The surface that this binder covers on the bacterial ribonuclease VapC is made of helices, strands and loops, and mixes hydrophobic side chains with charged ones. The binder is a 74-residue minibinder. Every structure and binding outcome here is computed, and none is measured.

Target sequence: MIVLDTHIWVWWVNDDPALAREKKELLRANLDAGLGVSMISCWEVAKLVEKRRLALTVLVEAWLDAARASPGVYLLPLKPRIAAASTQLPQPFHNDPADQVIVATARRWDCPLATDDERILHYPHVKLAWPR

Starting binder: GEEEREELIRRGRAYLRERGIDPAYLRLYVAVEKGPKSIRETFEEFAAKMGVSEREVIHNQLKASALIEELLSQ

Computed backbone of the complex, before any changes:
């Protein structure tokens, strides 16, 4: 399984050129093992649309319904152990609640995280799907 | 109580079986929720014990987890 951060998930679903072709090929090769998405990413997409930092071609609820039903995508529940772990990540880690939950999810699953966030790419306590 | 827990386990096993999922996945669900190991490590051990691929375990456990959570929400 590969765990996706929120932007990688959006770019994957939308077939966005911001996600490099080689990265799309990697995700496609892993559809059988699954692409995991934290439930917090649903909230984060909604917040990004609310703040006008993400523009979608449809209403956010319709986008979320279609995106979560995509082949090979699994919504990963925010279990109590993951919620607790998100506040106890090995330091230093930046103070973003959604990133903390996503990283804690990838760590609990012990699965690579797909991200282009430079802060997470430099974090030594999570497996990465691709290097910096 | 203990009687309620045992009944819930019995219902969970039957619920999985009715949907074509080996009831052993209920034990895997508990090991993931309560156990000390990572989910990947827990899946590897279960896959070895059951003689199935890790990919099959991942796929079936995600289905089983969703069904168990559905049952618990009833």
């Amino acid at each position: 399984m590969i765990v996706l951060d929120t932007h990688i998930w959006v770019w994957w679903v939308n077939d966005d050129p911001a996600l490099a072709r080689e990265k799309k090929e990697l995700l496609r090769a892993n559809l059988d093992a699954g692409l995991g998405v934290s439930m917090i990413s649903c909230w984060e997409v909604a917040k990004l649309v609310e703040k006008r930092r993400l523009a979608l071609t449809v209403l956010v609820e319709a986008w979320l319904d279609a995106a979560r039903a995509s082949p090979g995508v699994y919504l990963l529940p925010l279990k109590p152990r993951i919620a607790a772990a998100s506040t106890q990540l090995p330091q230093p880690f930046h103070n973003d609640p959604a990133d903390q939950v996503i990283v804690a999810t990838a760590r609990r699953w012990d699965c690579p995280l797909a991200t282009d966030d430079e802060r997470i790419l430099h974090y030594p306590h999570v497996k990465l799907a691709w290097p910096r | 109580g203990e009687e309620e827990r045992e009944e819930l386990i019995r219902r969970g096993r039957a619920y999985l079986r009715e949907r074509g999922i080996d009831p052993a996945y209920l034990r895997l669900y508990v090991a993931v929720e309560k156990g000390p190991k990572s989910i990947r490590e827990t899946f590897e051990e279960f896959a070895a014990k059951m003689g199935v691929s890790e990919r099959e375990v991942i796929h079936n456990q995600l289905k089983a987890s969703a069904l168990i959570e559905e049952l618990l929400s009833q």

Each variant makes replacements in the parent, meaning the best binder so far, and is compared with it.

## Variant 1: position 34

Problem: Does K to F at position 34 improve or worsen predicted binding?

Solution: It improves it, and this variant becomes the parent. The starting binder cannot be placed reliably on the target, so there are no earlier contacts to compare. The new F34, in helix 2, only grazes target R81, which does little to explain the gain.

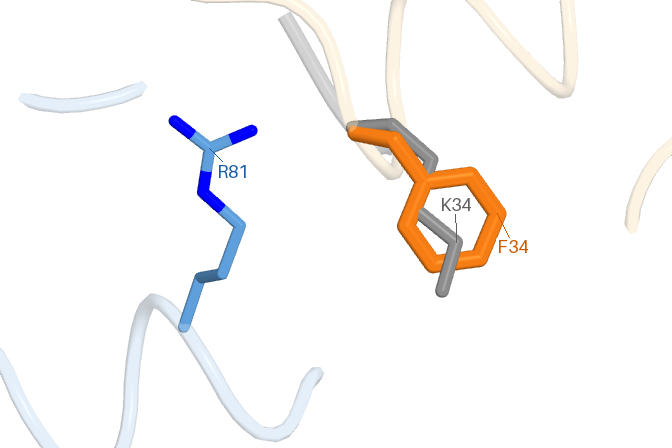
K to F at position 34 near target R81, with the old side chain gray, the new one orange and the target blue. Each close-up shows one of several predicted models, with close polar atoms joined by dashes; the description keeps to bonds found in a majority of the models.

## Variant 2: positions 58 and 69

Problem: Is I to L at position 58, with E to D at position 69, deleterious to predicted binding?

Solution: No; the pair is predicted to be advantageous, and both are carried forward. In helix 4, L58 keeps the packing of I58 against target M1 and Y74 and also reaches W109. D69, like E69, forms a salt bridge with target K79. Leucine may fit the aromatic patch better, but neither replacement is tested alone.

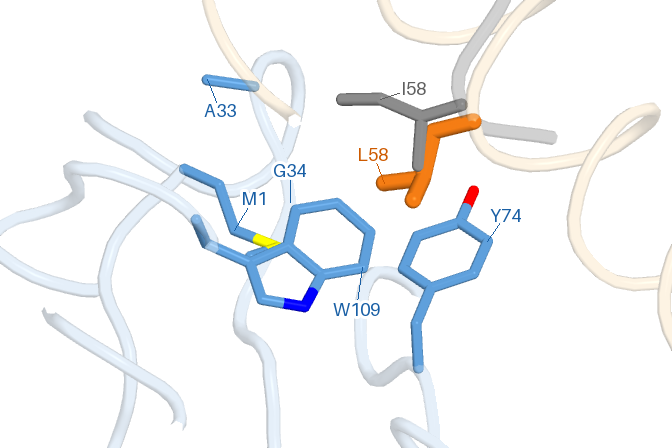
I to L at position 58, with target M1, Y74 and W109.

## Variant 3: positions 34 and 37

Problem: State whether F to S at position 34, with K to R at position 37, is favourable or unfavourable for modelled binding.

Solution: Unfavourable in the model, so the parent stays. S34 brushes target R81 as F34 does, and loop residue 37 keeps its backbone hydrogen bond to target R108. These contacts leave the decline unexplained.

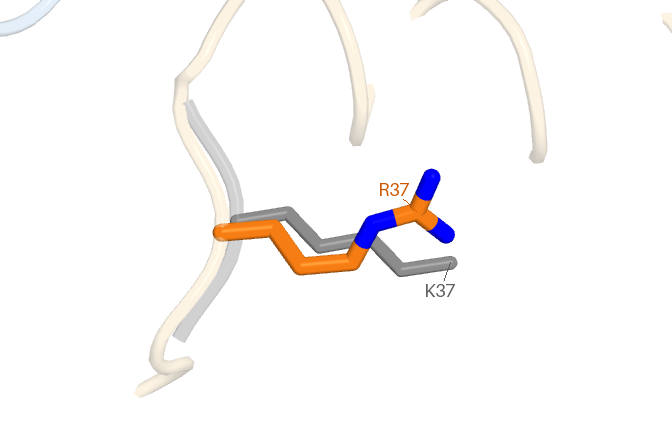
K to R at position 37, with no target residue near enough to draw.

## Variant 4: position 33

Problem: How does E to F at position 33 stack up against the parent on predicted binding?

Solution: Far behind it. E33, in helix 2, lies against target K79 in a salt bridge, while its backbone hydrogen-bonds to target R81. The variant has no dependable placement, plausibly because phenylalanine cannot pair with the lysine's charge.

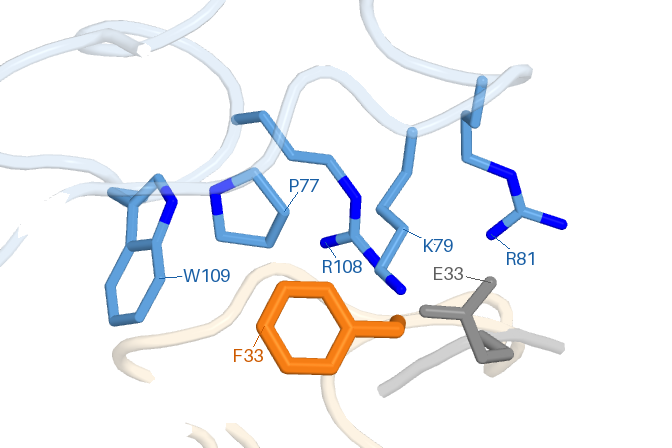
E to F at position 33, with target K79, R81 and W109.

## Variant 5: position 55

Problem: Can you tell whether R to A at position 55 improves or worsens computed binding?

Solution: Neither; it looks neutral, and the parent keeps R55. This helix 4 arginine rests on target D32 and forms a salt bridge with it, whereas alanine hardly reaches it. That bridge appears to contribute little.

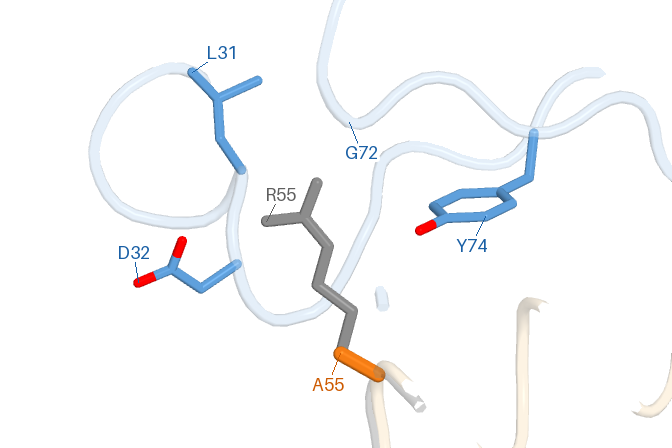
R to A at position 55, with target D32 and Y74.

## Variant 6: position 40

Problem: Is R to E at position 40 deleterious to predicted binding?

Solution: Yes, strongly so. R40, in helix 3, makes a main-chain hydrogen bond with the backbone of target W109. It also packs against target D110, hydrogen-bonds to its backbone and pairs with its charge. With glutamate, the binder's position becomes uncertain. Repulsion from D110 probably outweighs any benefit of removing a positive charge near target K127.

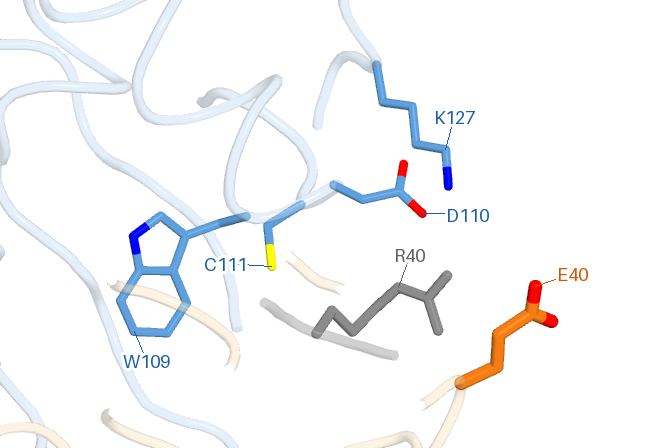
R to E at position 40, overlaid on the parent's pose, with target W109, D110 and K127.

## Variant 7: positions 39 and 40

Problem: State whether I to A at position 39, with R to K at position 40, is favourable or unfavourable for expected binding.

Solution: Highly unfavourable, with no reliable complex predicted. In the parent, I39 of helix 3 nestles against target R108 and W109 and shares a backbone hydrogen bond with R108. Alanine offers much less packing surface, and lysine keeps the charge facing target D110 but lacks arginine's hydrogen-bonding geometry. Either could be responsible.

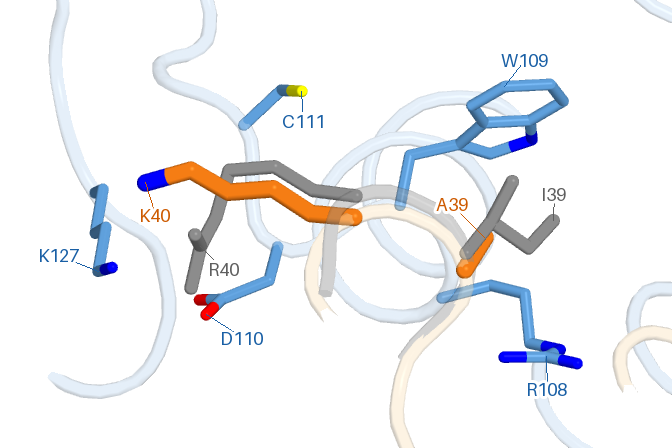
I to A at position 39 and R to K at position 40, with target R108, W109 and D110.

## Variant 8: position 40

Problem: How does R to H at position 40 compare with the parent on modelled binding?

Solution: It falls far behind and cannot be placed with confidence. Histidine is shorter and mostly uncharged, so it probably cannot reproduce the salt bridge to target D110. Together with the glutamate and lysine variants, this suggests a need for arginine's shape as well as its charge.

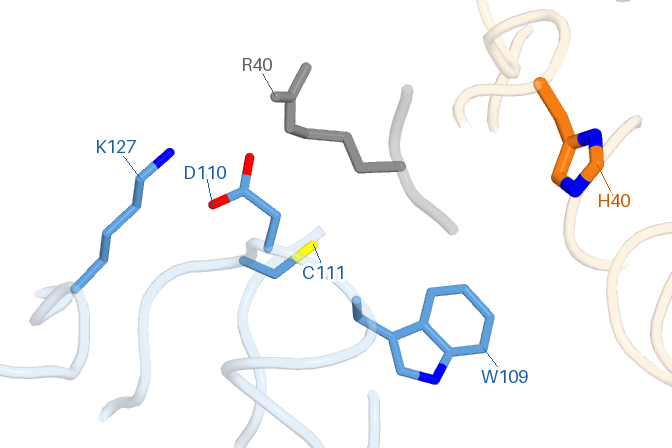
R to H at position 40, overlaid on the parent's pose, with target W109, D110 and C111.

## Variant 9: position 37

Problem: Does K to Q at position 37 improve or worsen predicted binding?

Solution: It worsens it greatly. Both residues make the same backbone hydrogen bond to target R108, so the contacts do not account for the loss.

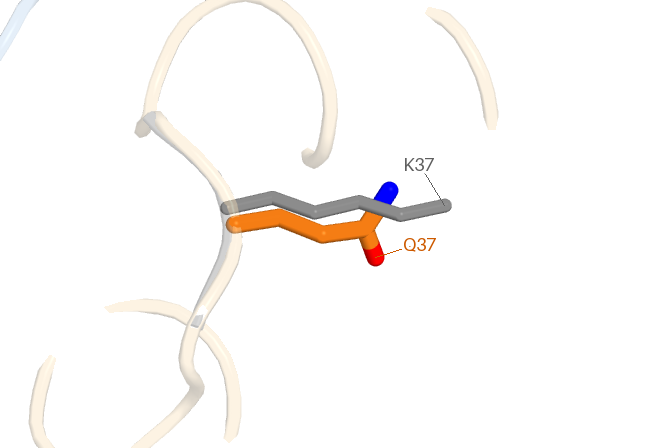
K to Q at position 37, with no target residue within drawing range.

## Variant 10: position 32

Problem: Is V to W at position 32 deleterious to computed binding?

Solution: Yes, severely. The backbone of V32, in helix 2, hydrogen-bonds to target R108, while the variant yields no trustworthy arrangement. The large indole ring may not fit where the main chain approaches the target so closely.

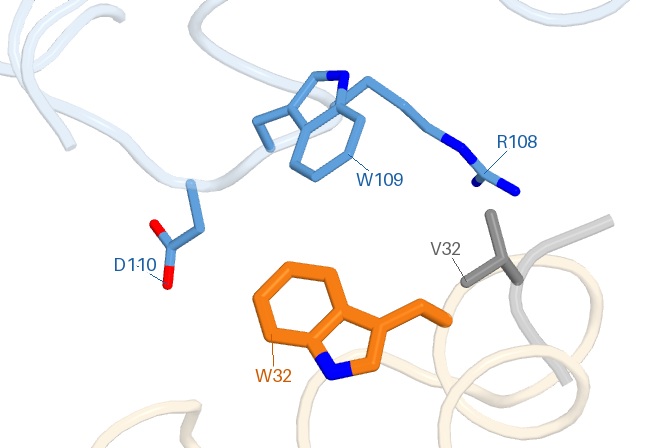
V to W at position 32, with target R108, W109 and D110.

## Variant 11: position 38

Problem: State whether S to E at position 38 is favourable or unfavourable for predicted binding.

Solution: Very unfavourable. The small loop residue S38 sits against target D110, and with glutamate the model finds no convincing placement. A longer, negative side chain would be expected to crowd or repel that aspartate.

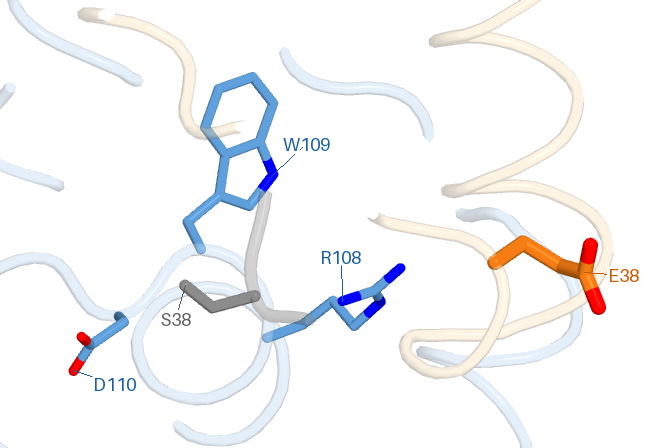
S to E at position 38, overlaid on the parent's pose, with target R108, W109 and D110.

## Variant 12: positions 33 and 37

Problem: How does E to R at position 33, with K to R at position 37, stack up against the parent on expected binding?

Solution: Far behind it, with the binding mode unresolved. In the parent, E33 pairs with target K79 and the K37 backbone bonds to target R108. R33 would bring a positive charge toward target K79 and R81. That fits variant 4, although the second replacement may contribute.

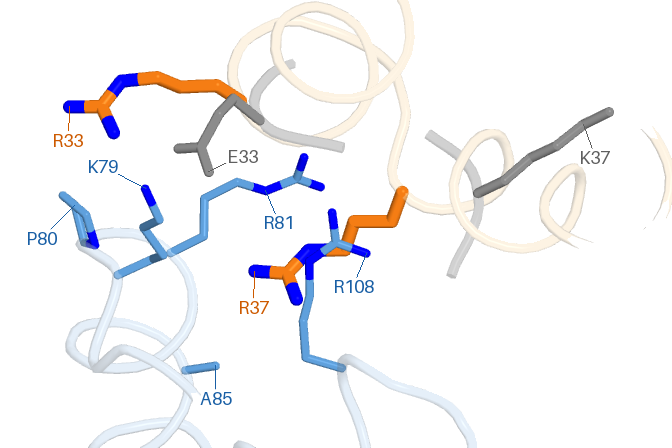
E to R at position 33 and K to R at position 37, overlaid on the parent's pose, with target K79, R81 and R108.

## Variant 13: positions 37 and 39

Problem: Can you tell whether K to R at position 37, with I to T at position 39, improves or worsens modelled binding?

Solution: It worsens it sharply. Both parent residues hydrogen-bond to target R108 through their backbones, but the variant is too uncertain to assign contacts. Threonine, smaller and more polar than isoleucine, may cover target R108 and W109 poorly. Its effect cannot be separated from that of R37.

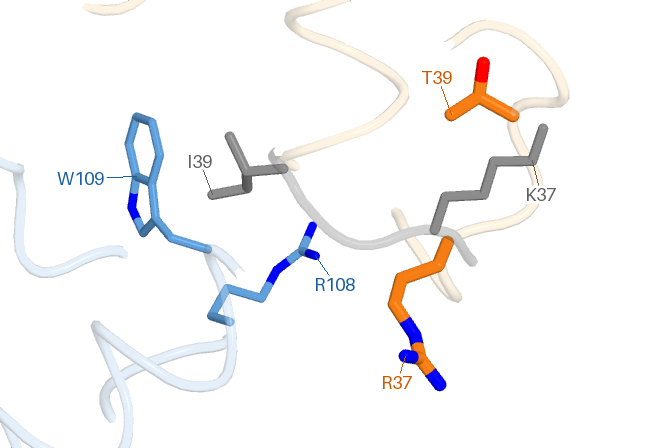
K to R at position 37 and I to T at position 39, overlaid on the parent's pose, with target R108 and W109.

## Variant 14: position 39

Problem: Is I to W at position 39 deleterious to predicted binding?

Solution: Yes, highly deleterious. The fit of I39 against target R108 and W109 gives way to an unreliable complex. Tryptophan is also hydrophobic, so size and shape seem to matter here.

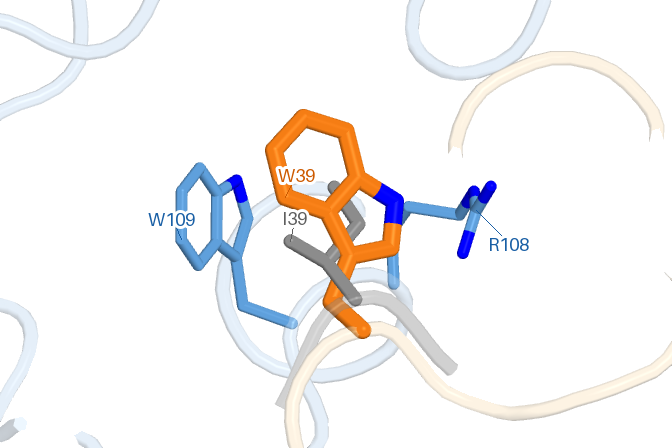
I to W at position 39, with target R108 and W109.

## Variant 15: positions 35 and 39

Problem: State whether G to T at position 35, with I to Y at position 39, is favourable or unfavourable for computed binding.

Solution: Strongly unfavourable, with no clear placement predicted. The backbone of loop residue G35 hydrogen-bonds to target R81, perhaps in a conformation that threonine adopts less easily. Tyrosine may also be too bulky where I39 meets target R108 and W109. The pair does not show which matters more.

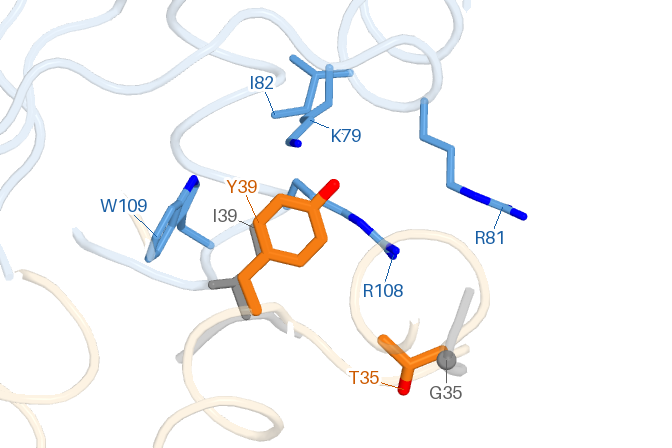
G to T at position 35 and I to Y at position 39, with target R81, R108 and W109.

## Variant 16: position 43

Problem: How does F to L at position 43 stack up against the parent on predicted binding?

Solution: Ahead of it, and the replacement is kept. Both side chains pack from helix 3 against target W109. Elsewhere, binder E41 comes near the like charge of target D110, and binder R40 stops packing against D110 while keeping the salt bridge. Neither shift explains the gain; leucine may simply fit beside W109 more easily.

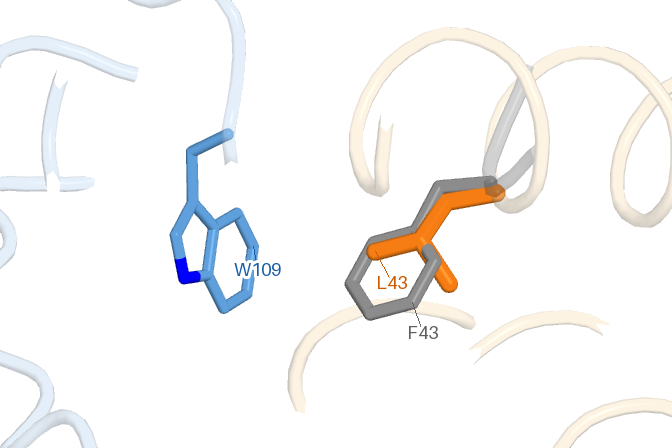
F to L at position 43, with target W109.

## The resulting design

Variant 16 is the best overall, far ahead of the start in predicted binding. It carries K to F at position 34, F to L at position 43, I to L at position 58 and E to D at position 69.

Final binder: GEEEREELIRRGRAYLRERGIDPAYLRLYVAVEFGPKSIRETLEEFAAKMGVSEREVLHNQLKASALIDELLSQ

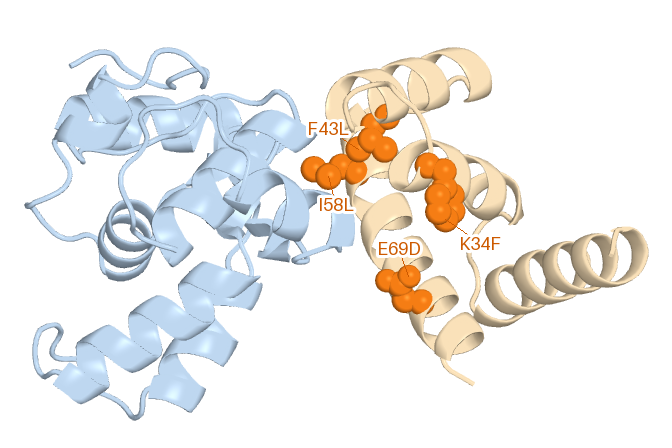
The whole final complex, with the target pale blue, the binder pale orange and side chains that differ from the start as orange spheres.

The predictions favour medium-sized aliphatic side chains around target W109. Binder I39, L43, L58 and L62 all meet it, with L58 and L62 also covering target Y74, and L62 reaching target L76.

They also favour matched charges: arginine at binder position 40 for target D110, and acidic residues at 33 and 69 for target K79, which also hydrogen-bonds with binder S65. The salt bridge from binder R55 looks dispensable. The binder's backbone matters too, bonding to target R81 from positions 33 and 35, to R108 from 32, 37 and 39, and to W109 from 40. Binder F34 and K37 are preferred for reasons the contacts do not reveal.

The predictions argue against tryptophan at binder positions 32 and 39, negative charge at 38 or 40, glutamine at 37, and giving up E33 or R40. Smaller residues at 39, threonine at 35 and arginine at 37 also look risky, though each is seen only alongside another replacement.